Our target was the transcription regulator PadR N-terminal domain-containing protein from Amycolatopsis.

Target sequence: MEISQLLKGVLDLAVLAVLRGEDGYGYDVLRRLRIAGLQEVGDASVYGTLRRLYKAGLLTSYVVPSEEGPHRKYYSLNEPGRQRLEESGQTWRTFATTMNSLLGEAA

Starting nanobody binder, numbered sequentially along the chain: QLQLVESGGGLVQAGGSLRLSCTASGRPTRMGWFRQGPGKEREFVALIRSKKPKKYYADSVKGRFTISRDNAKNTLYLQMNSLKSEDTAVYYCAAFRPQRGPAFPPLYWGKGTRVTVSS

In silico complex, binder last:
Amino acid sequence: MEISQLLKGVLDLAVLAVLRGEDGYGYDVLRRLRIAGLQEVGDASVYGTLRRLYKAGLLTSYVVPSEEGPHRKYYSLNEPGRQRLEESGQTWRTFATTMNSLLGEAA
Amino acid sequence: QLQLVESGGGLVQAGGSLRLSCTASGRPTRMGWFRQGPGKEREFVALIRSKKPKKYYADSVKGRFTISRDNAKNTLYLQMNSLKSEDTAVYYCAAFRPQRGPAFPPLYWGKGTRVTVSS
Repeated sequence: MEISQLLKGVLDLAVLAVLRGEDGYGYDVLRRLRIAGLQEVGDASVYGTLRRLYKAGLLTSYVVPSEEGPHRKYYSLNEPGRQRLEESGQTWRTFATTMNSLLGEAA
Repeated sequence: QLQLVESGGGLVQAGGSLRLSCTASGRPTRMGWFRQGPGKEREFVALIRSKKPKKYYADSVKGRFTISRDNAKNTLYLQMNSLKSEDTAVYYCAAFRPQRGPAFPPLYWGKGTRVTVSS
């Protein structure tokens, strides 16, 4: 199973988790995901996920001028977004515990 | 943790003036004002840097609003003149953390101060 197939199921969660720490614009979110170890994540997937979460009412956005390039659109978790992160995070933890047990890693 | 406290909001008639203040608990490199009108997304108003005090304004406020900063008092100001009903919003102070470059700026927000422009 390729890591890219696993990513399809969890990219929303990963993006919400990145934004919990700091607001971010698209490239910044992509960079933070890759530094965290999700090196195979593509820019189109991250930008599409941000747009989808925004349209779902889980993020807000605002524009900040930049001195050296185009203005940046930042995304921020709103309260529904924080709730979705908590709920999906718990679902993931339960799933991961189950998978680890099936694989024989946990006692 | 950077704390930002806004003040100076209130009710004012169209054509009037108001001055907003924001006191910061740290020494951020860049500070600015954003606003959120009824039923709208938060939008940029003005930004100022501390070391090379360049000022940036949204087109909708150019010529009417002036951003300024007193570095000795860690206080950001927004002088708002020739106010219009469209300027009615909650105004938020925003700041970046020290030691972060412009490519990855964290933003800290105040709780906001309400400005109502009556026609």

Every structure and binding effect here came from computation, with nothing measured at the bench.

## Candidate 1: positions 31 and 102

We began with two binder swaps, p.Met31Ile and p.Pro102Thr. The starting nanobody could not be placed reliably on the target, so neither old residue had known partners.

This candidate was predicted to outperform the start and became the template, the design on which further swaps were made. It now had a credible position, yet neither Ile31 nor Thr102 touched the target consistently. Their contacts did not explain the gain, though losing proline may have let a loop settle differently.

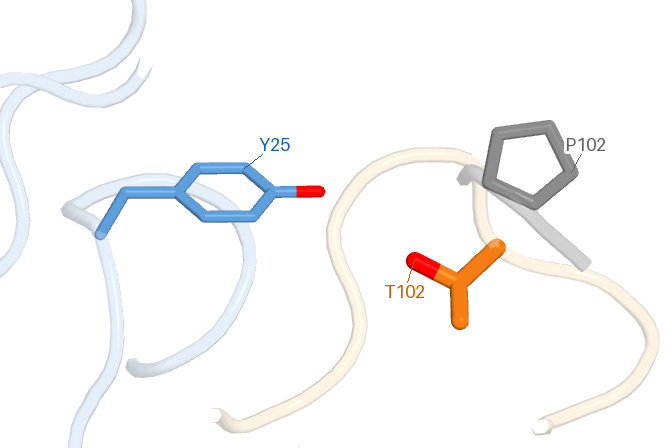
The p.Pro102Thr swap near target Tyr25, with the old binder overlaid on the new pose, the old side chain gray, the new one orange and the target blue. Only one of the repeated predictions is pictured each time, with dashes for its possible hydrogen bonds; the text goes by what most predictions agree on, which may be fewer bonds.

## Candidate 2: positions 97 and 102

Next came p.Arg97Asp and p.Thr102Leu. Binder Arg97 had formed a salt bridge with target Glu22, while Thr102 had no regular partner.

Here's what the pair did: it sharply lowered predicted affinity, and the template stayed. No dependable binding arrangement emerged. Aspartate could have turned attraction to Glu22 into repulsion, although leucine's share was not isolated.

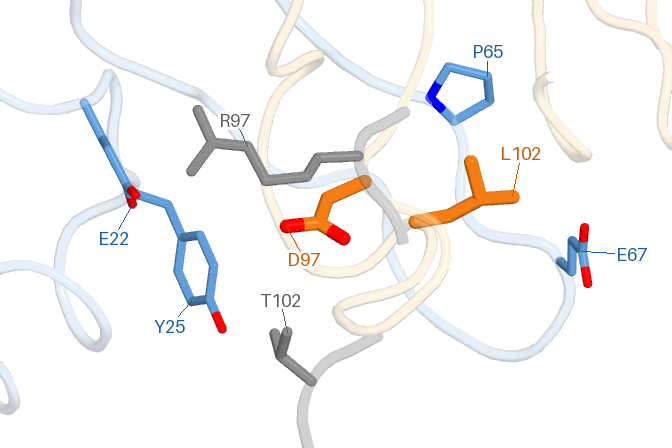
The p.Arg97Asp and p.Thr102Leu variant overlaid on the earlier pose, with target Glu22, Tyr25, Pro65 and Glu67.

## Candidate 3: positions 30, 49 and 102

This candidate combined p.Arg30Tyr, p.Arg49His and p.Thr102Asn. Binder Arg30 had grazed target Glu67, Arg49 had packed and paired charges with it, and Thr102 had made no lasting contact.

The model said these swaps greatly weakened the interface, so none was kept. The binder's placement became uncertain. Removing both arginines near an acidic side chain was a plausible cause, but no single swap could be blamed.

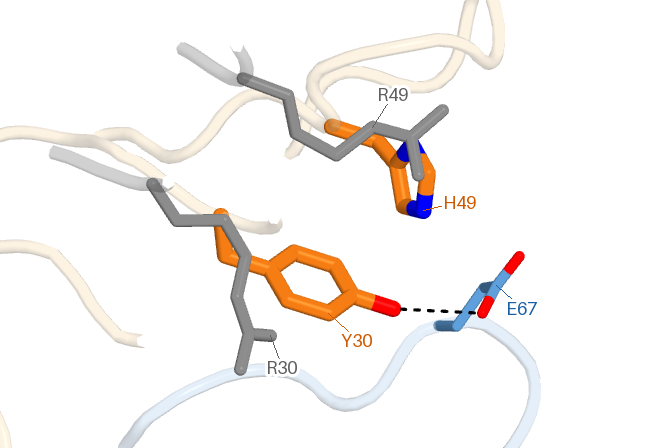
The p.Arg30Tyr and p.Arg49His swaps beside target Glu67.

## Candidate 4: positions 96 and 104

Then p.Phe96Leu and p.Phe104Val replaced two aromatic rings. Binder Phe96 had rested against target Val64, and Phe104 against target Tyr25 and Arg72.

The resulting sequence was predicted to bind far more loosely and was dropped. It had no trustworthy pose to inspect. Both replacements were still hydrophobic, so shape may have mattered, perhaps in the fit against Val64.

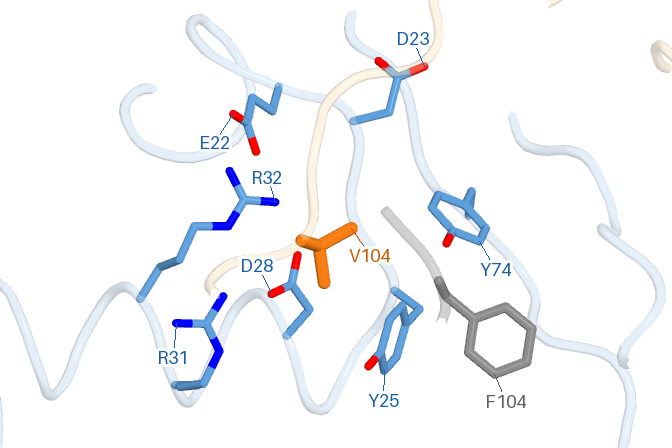
The p.Phe104Val swap overlaid on the earlier pose, with target residues including Tyr25, Asp28 and Arg31.

## Candidate 5: positions 104, 106 and 107

Now one binder loop took p.Phe104Glu, p.Pro106His and p.Leu107Thr. Phe104 had lain against target Tyr25 and Arg72, Pro106 against target Glu22, and Leu107 against target Tyr62.

This binder fell far short of the template in predicted binding and was set aside. Where it sat was unclear. Making several packing residues more polar probably sacrificed nonpolar contact, and glutamate may have suited the nearby target acids poorly.

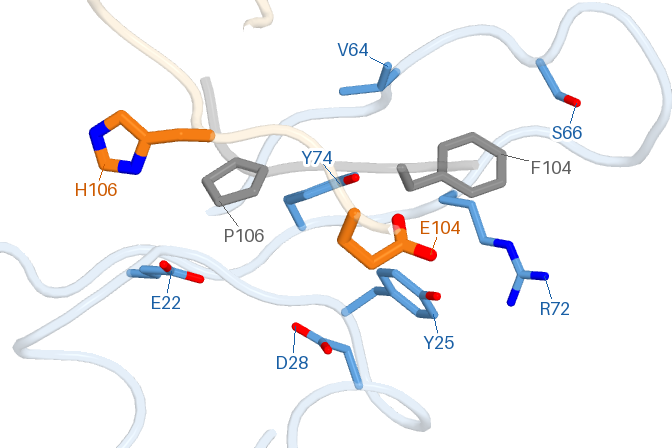
The p.Phe104Glu and p.Pro106His swaps overlaid on the earlier pose, with target residues including Glu22, Tyr25, Asp28 and Arg72.

## Candidate 6: positions 49 and 56

With p.Arg49Asn and p.Tyr56His, we returned to target Glu67. Both old binder residues had packed against it, and Arg49 had also supplied a salt bridge.

The effect was a rise in predicted affinity, and both swaps entered the template. Asn49 hydrogen-bonded to Glu67, while His56 brushed target Pro65 and Glu67. Smaller polar side chains may have accommodated this target loop more comfortably, enough to offset the lost bridge.

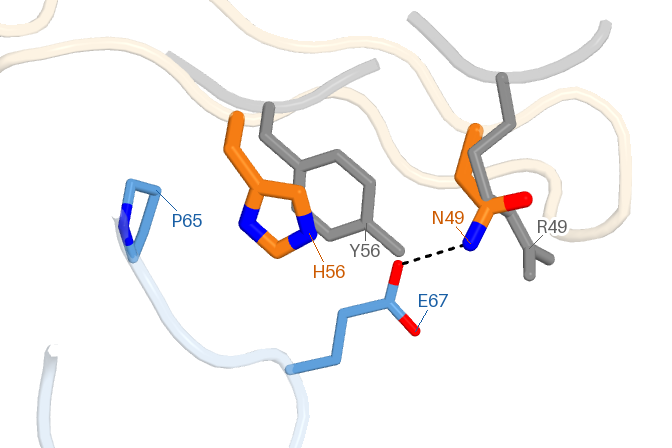
The p.Arg49Asn and p.Tyr56His swaps with target Pro65 and Glu67.

## Candidate 7: positions 28, 99 and 106

The next set was p.Pro28Ala, p.Gln99Arg and p.Pro106Arg. Of the old binder residues, only Pro106 had a consistent partner, target Glu22.

According to the model, the interface strengthened, and all three swaps were carried forward. Arg99 formed a salt bridge with Glu22, despite lying near positive target Arg31. Arg106 skimmed Glu22, and Ala28 made no lasting contact.

Elsewhere, binder Arg30 gained packing against target Glu67 and binder Phe104 against target Tyr27, while binder Asn49 lost its hydrogen bond. Positive charge around Glu22 plausibly helped, but the credit belonged to the whole set.

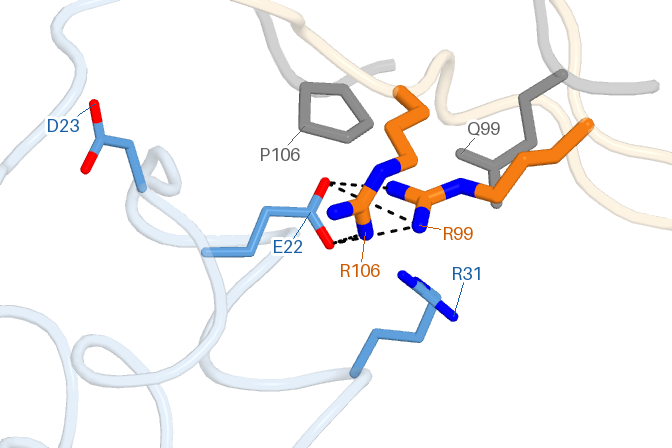
The p.Gln99Arg and p.Pro106Arg swaps with target Glu22, Asp23 and Arg31.

## Candidate 8: positions 96 and 99

Then came p.Phe96Arg and p.Arg99Tyr. Binder Phe96 had covered target Val64, and Arg99 had paired with target Glu22 while sitting close to target Arg31.

This sequence bound much more loosely in the prediction, leaving the template unchanged. No convincing complex emerged. A charged side chain was probably a poor partner for valine, and tyrosine could not supply the salt bridge. Either change could have contributed.

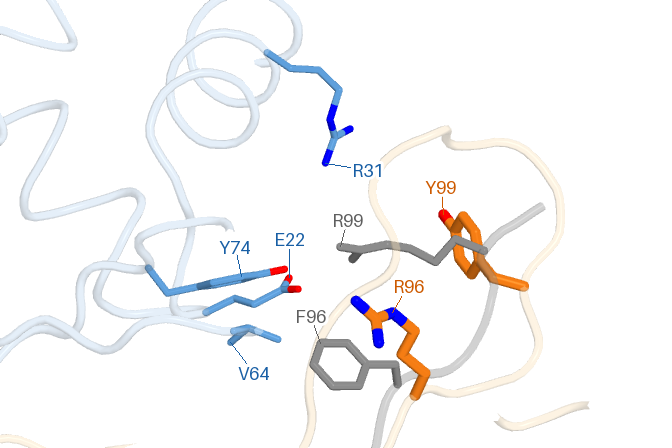
The p.Phe96Arg and p.Arg99Tyr variant overlaid on the earlier pose, with target Glu22, Arg31, Val64 and Tyr74.

## Candidate 9: positions 30 and 104

Here the swaps were p.Arg30Tyr and p.Phe104Gln. Binder Arg30 had hydrogen-bonded to the target's Pro65 backbone, packed along Ser66 and Glu67, and formed a salt bridge with Glu67. Binder Phe104 had contacted target Tyr25, Tyr27, Asp28 and Arg31.

This candidate underperformed the template in modelled binding and was not kept. Tyr30 retained only packing against Glu67. Gln104 lay against Tyr25 and Asp28, hydrogen-bonding to Asp28 and the target's Asp23 backbone, and binder Asn49 regained its bond to Glu67. Losing arginine's interactions may have outweighed those additions.

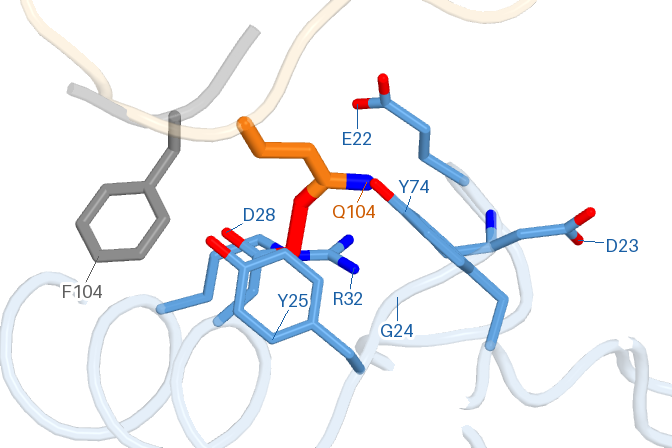
The p.Phe104Gln swap among target residues including Asp23, Tyr25 and Asp28.

## Candidate 10: position 105

A single swap followed, p.Pro105Tyr. The binder's proline had made only glancing contact with target Glu22.

What did it do? It left predicted affinity about the same, and the template kept proline. Tyr105 found no stable partner. Binder Arg99 gained a salt bridge with target Asp28 but also approached positive target Arg32, so those effects may have cancelled.

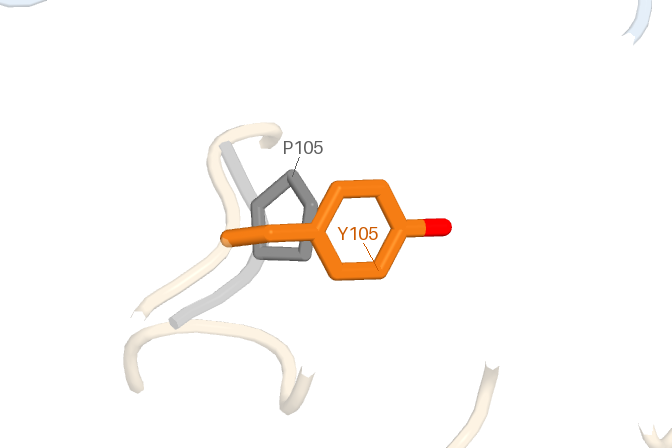
The p.Pro105Tyr swap, with no target residue near enough to draw.

## Candidate 11: position 104

Next, p.Phe104Ala cut a ring back to a methyl group. That binder ring had pressed against target Tyr25, Tyr27, Asp28 and Arg31.

The model said this strengthened the interface, and alanine joined the template. Ala104 kept only the packing against Tyr25 and Asp28, so the gain came with less contact. Because the swap stood alone, we could credit it directly. Perhaps a bulky hydrophobic ring had fitted awkwardly on this partly charged surface.

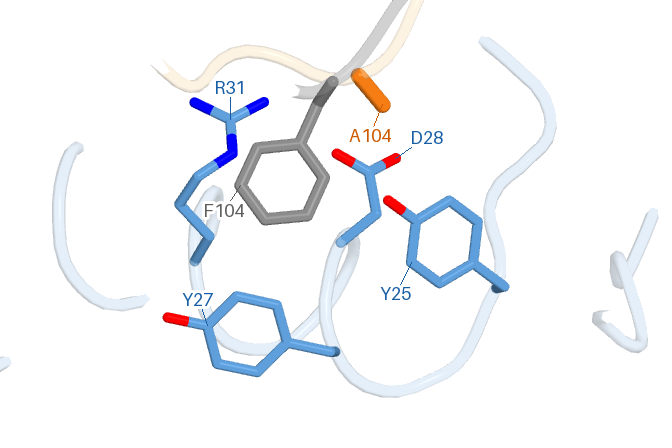
The p.Phe104Ala swap with target Tyr25, Tyr27, Asp28 and Arg31.

## Candidate 12: position 55

The swap p.Lys55Ile exchanged a charged binder side chain for a hydrophobic one. Lys55 had made no persistent contact with the target.

The sequence was predicted to bind about as tightly as before, and lysine stayed. Ile55 did not engage the target either, which probably explained why such different chemistry mattered so little.

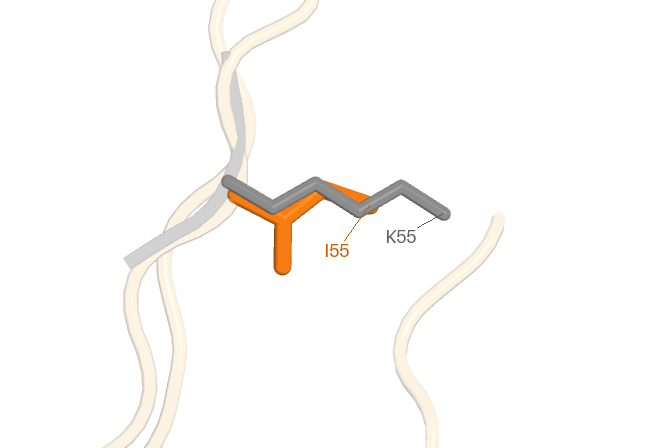
The p.Lys55Ile swap, with no target residue within drawing distance.

## Candidate 13: positions 105 and 106

Two neighbours changed together in p.Pro105Ile and p.Arg106Lys. Both old binder residues had only brushed target Glu22.

This binder trailed the template by a wide margin in predicted binding and was discarded. Locally, things looked attractive: Ile105 made a backbone hydrogen bond to target Tyr25, and Lys106 packed and formed a salt bridge with Glu22. Binder Thr102 reached target Arg31, and binder Arg99 paired with target Asp28 while nearing target Arg32.

However, binder Ala104 lost its packing against Tyr25 and Asp28, and binder Arg30 lost its bridge to target Glu67. A rearranged loop may have cost more across the interface than it gained nearby.

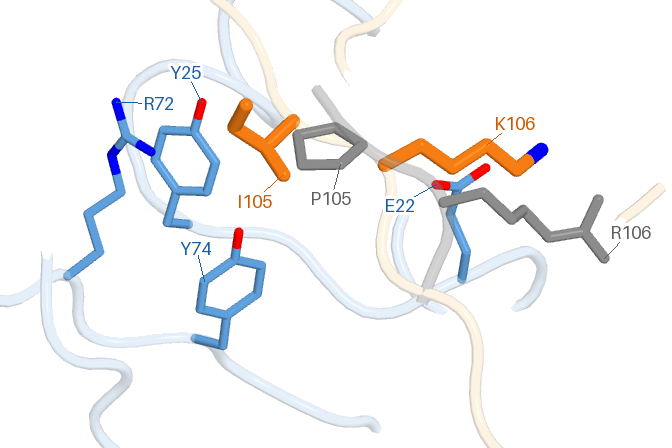
The p.Pro105Ile and p.Arg106Lys swaps with target Glu22, Tyr25, Arg72 and Tyr74.

## Candidate 14: positions 56 and 107

This candidate paired a reversion, p.His56Tyr, with p.Leu107Ala. Binder His56 had rested on target Pro65, and Leu107 on target Tyr62 and Tyr74.

Together they lowered computed affinity, so the template held. Tyr56 lay against target Glu67, while Ala107 scarcely reached Tyr62. Among other shifts, binder Pro105 gained a backbone hydrogen bond to Tyr74, but binder Arg30 lost its bridge to Glu67. Alanine was probably too short for the aromatic patch, though the restored tyrosine could also have hurt.

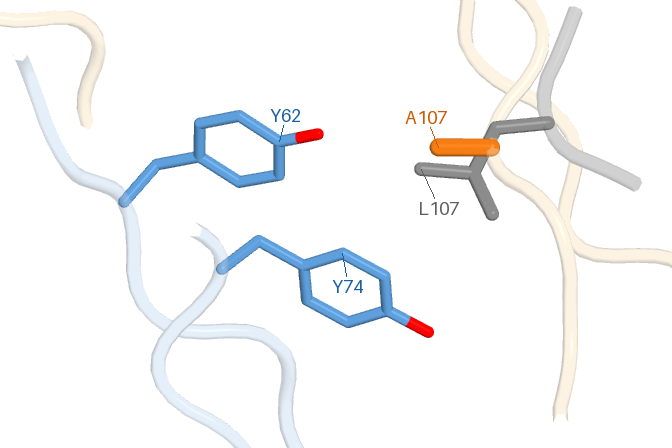
The p.Leu107Ala swap beside target Tyr62 and Tyr74.

## Candidate 15: positions 30 and 103

Then we had p.Arg30Asn and p.Ala103Tyr. Binder Arg30 had hydrogen-bonded to the target's Pro65 backbone and held Glu67 through packing and a salt bridge. Binder Ala103 had lightly touched target Arg31.

The modelled interface weakened, and neither swap was retained. Tyr103 found packing against target Ile35, but Asn30 had no consistent partner. Asparagine likely lacked the reach and charge to replace arginine.

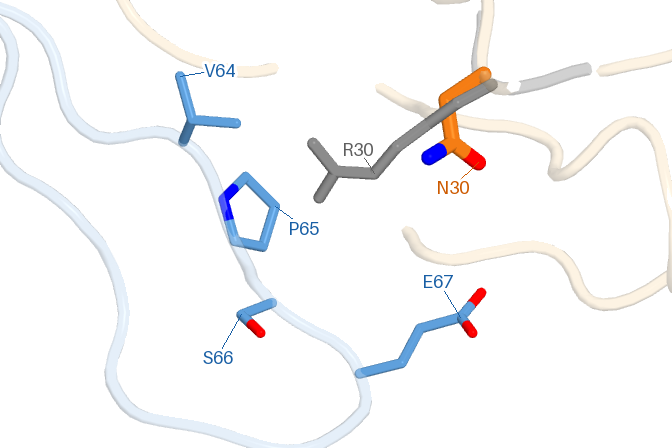
The p.Arg30Asn swap with target Val64, Pro65, Ser66 and Glu67.

## Candidate 16: positions 47 and 50

Here p.Leu47Ile accompanied p.Ser50Asp. Binder Leu47 had grazed target Pro65, and Ser50 had hydrogen-bonded to target Glu67 through both backbone and side chain.

This sequence bound with roughly unchanged predicted tightness, and the template remained. Ile47 made no regular contact, while Asp50 preserved the backbone bond. That suggested serine's side-chain bond was dispensable here.

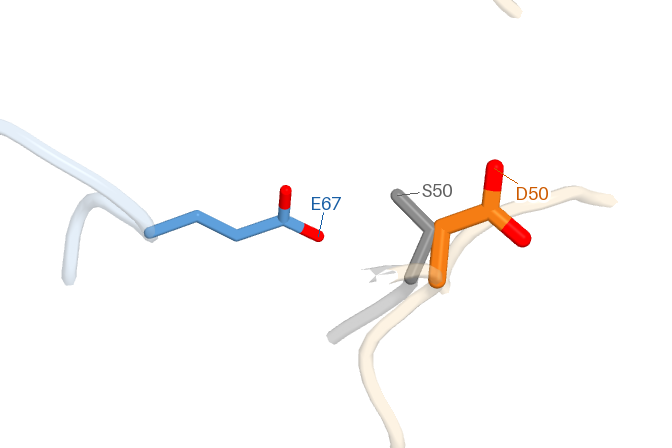
The p.Ser50Asp swap beside target Glu67.

## What the predictions favored

The best design overall was candidate 11: QLQLVESGGGLVQAGGSLRLSCTASGRATRIGWFRQGPGKEREFVALINSKKPKKHYADSVKGRFTISRDNAKNTLYLQMNSLKSEDTAVYYCAAFRPRRGTAAPRLYWGKGTRVTVSS

It carried p.Pro28Ala, p.Met31Ile, p.Arg49Asn, p.Tyr56His, p.Gln99Arg, p.Pro102Thr, p.Phe104Ala and p.Pro106Arg. Its predicted binding was far better than the start's, with moderate confidence in the interface.

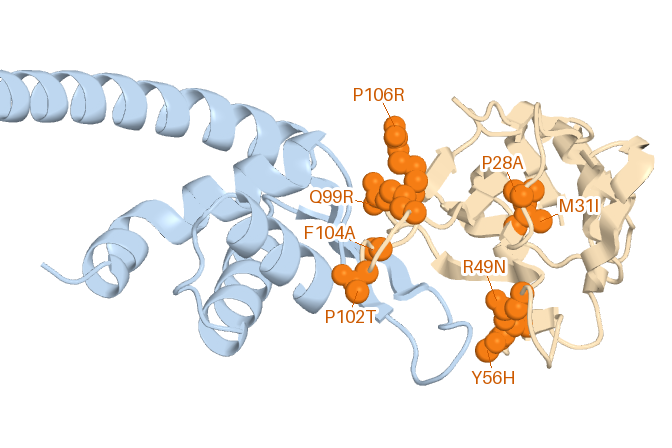
The whole final complex, with the target pale blue, the binder pale orange and side chains differing from the start as orange spheres.

So what did this target want? First, the predictions favored long, positive binder side chains at particular target acids: Arg30 at Glu67 and Arg99 at Glu22. Binder Lys51, never varied, paired with target Glu68. Around the target's Pro65 and Glu67, the smaller polar pair Asn49 and His56 was preferred, alongside a backbone hydrogen bond from binder position 50.

Second, they favored substantial hydrophobic side chains over the target's strands, with binder Phe96 on Val64 and binder Leu107 on Tyr62 and Tyr74. Untested binder residues completed this face: Phe34 met target Val64, Phe44 met target Pro65, Arg42 and Trp109 met target Tyr62, and Glu41 hydrogen-bonded to target Tyr54 and the Ser61 backbone. At binder position 104, against target Tyr25 and Asp28, small alanine was preferred to phenylalanine.

Finally, the predictions argued against replacing binder Arg30 or Phe96, reversing the charge at 97, or shortening Leu107, although each warning came from combined swaps. They also discouraged gaining a local hydrogen bond or salt bridge at the expense of established contacts elsewhere.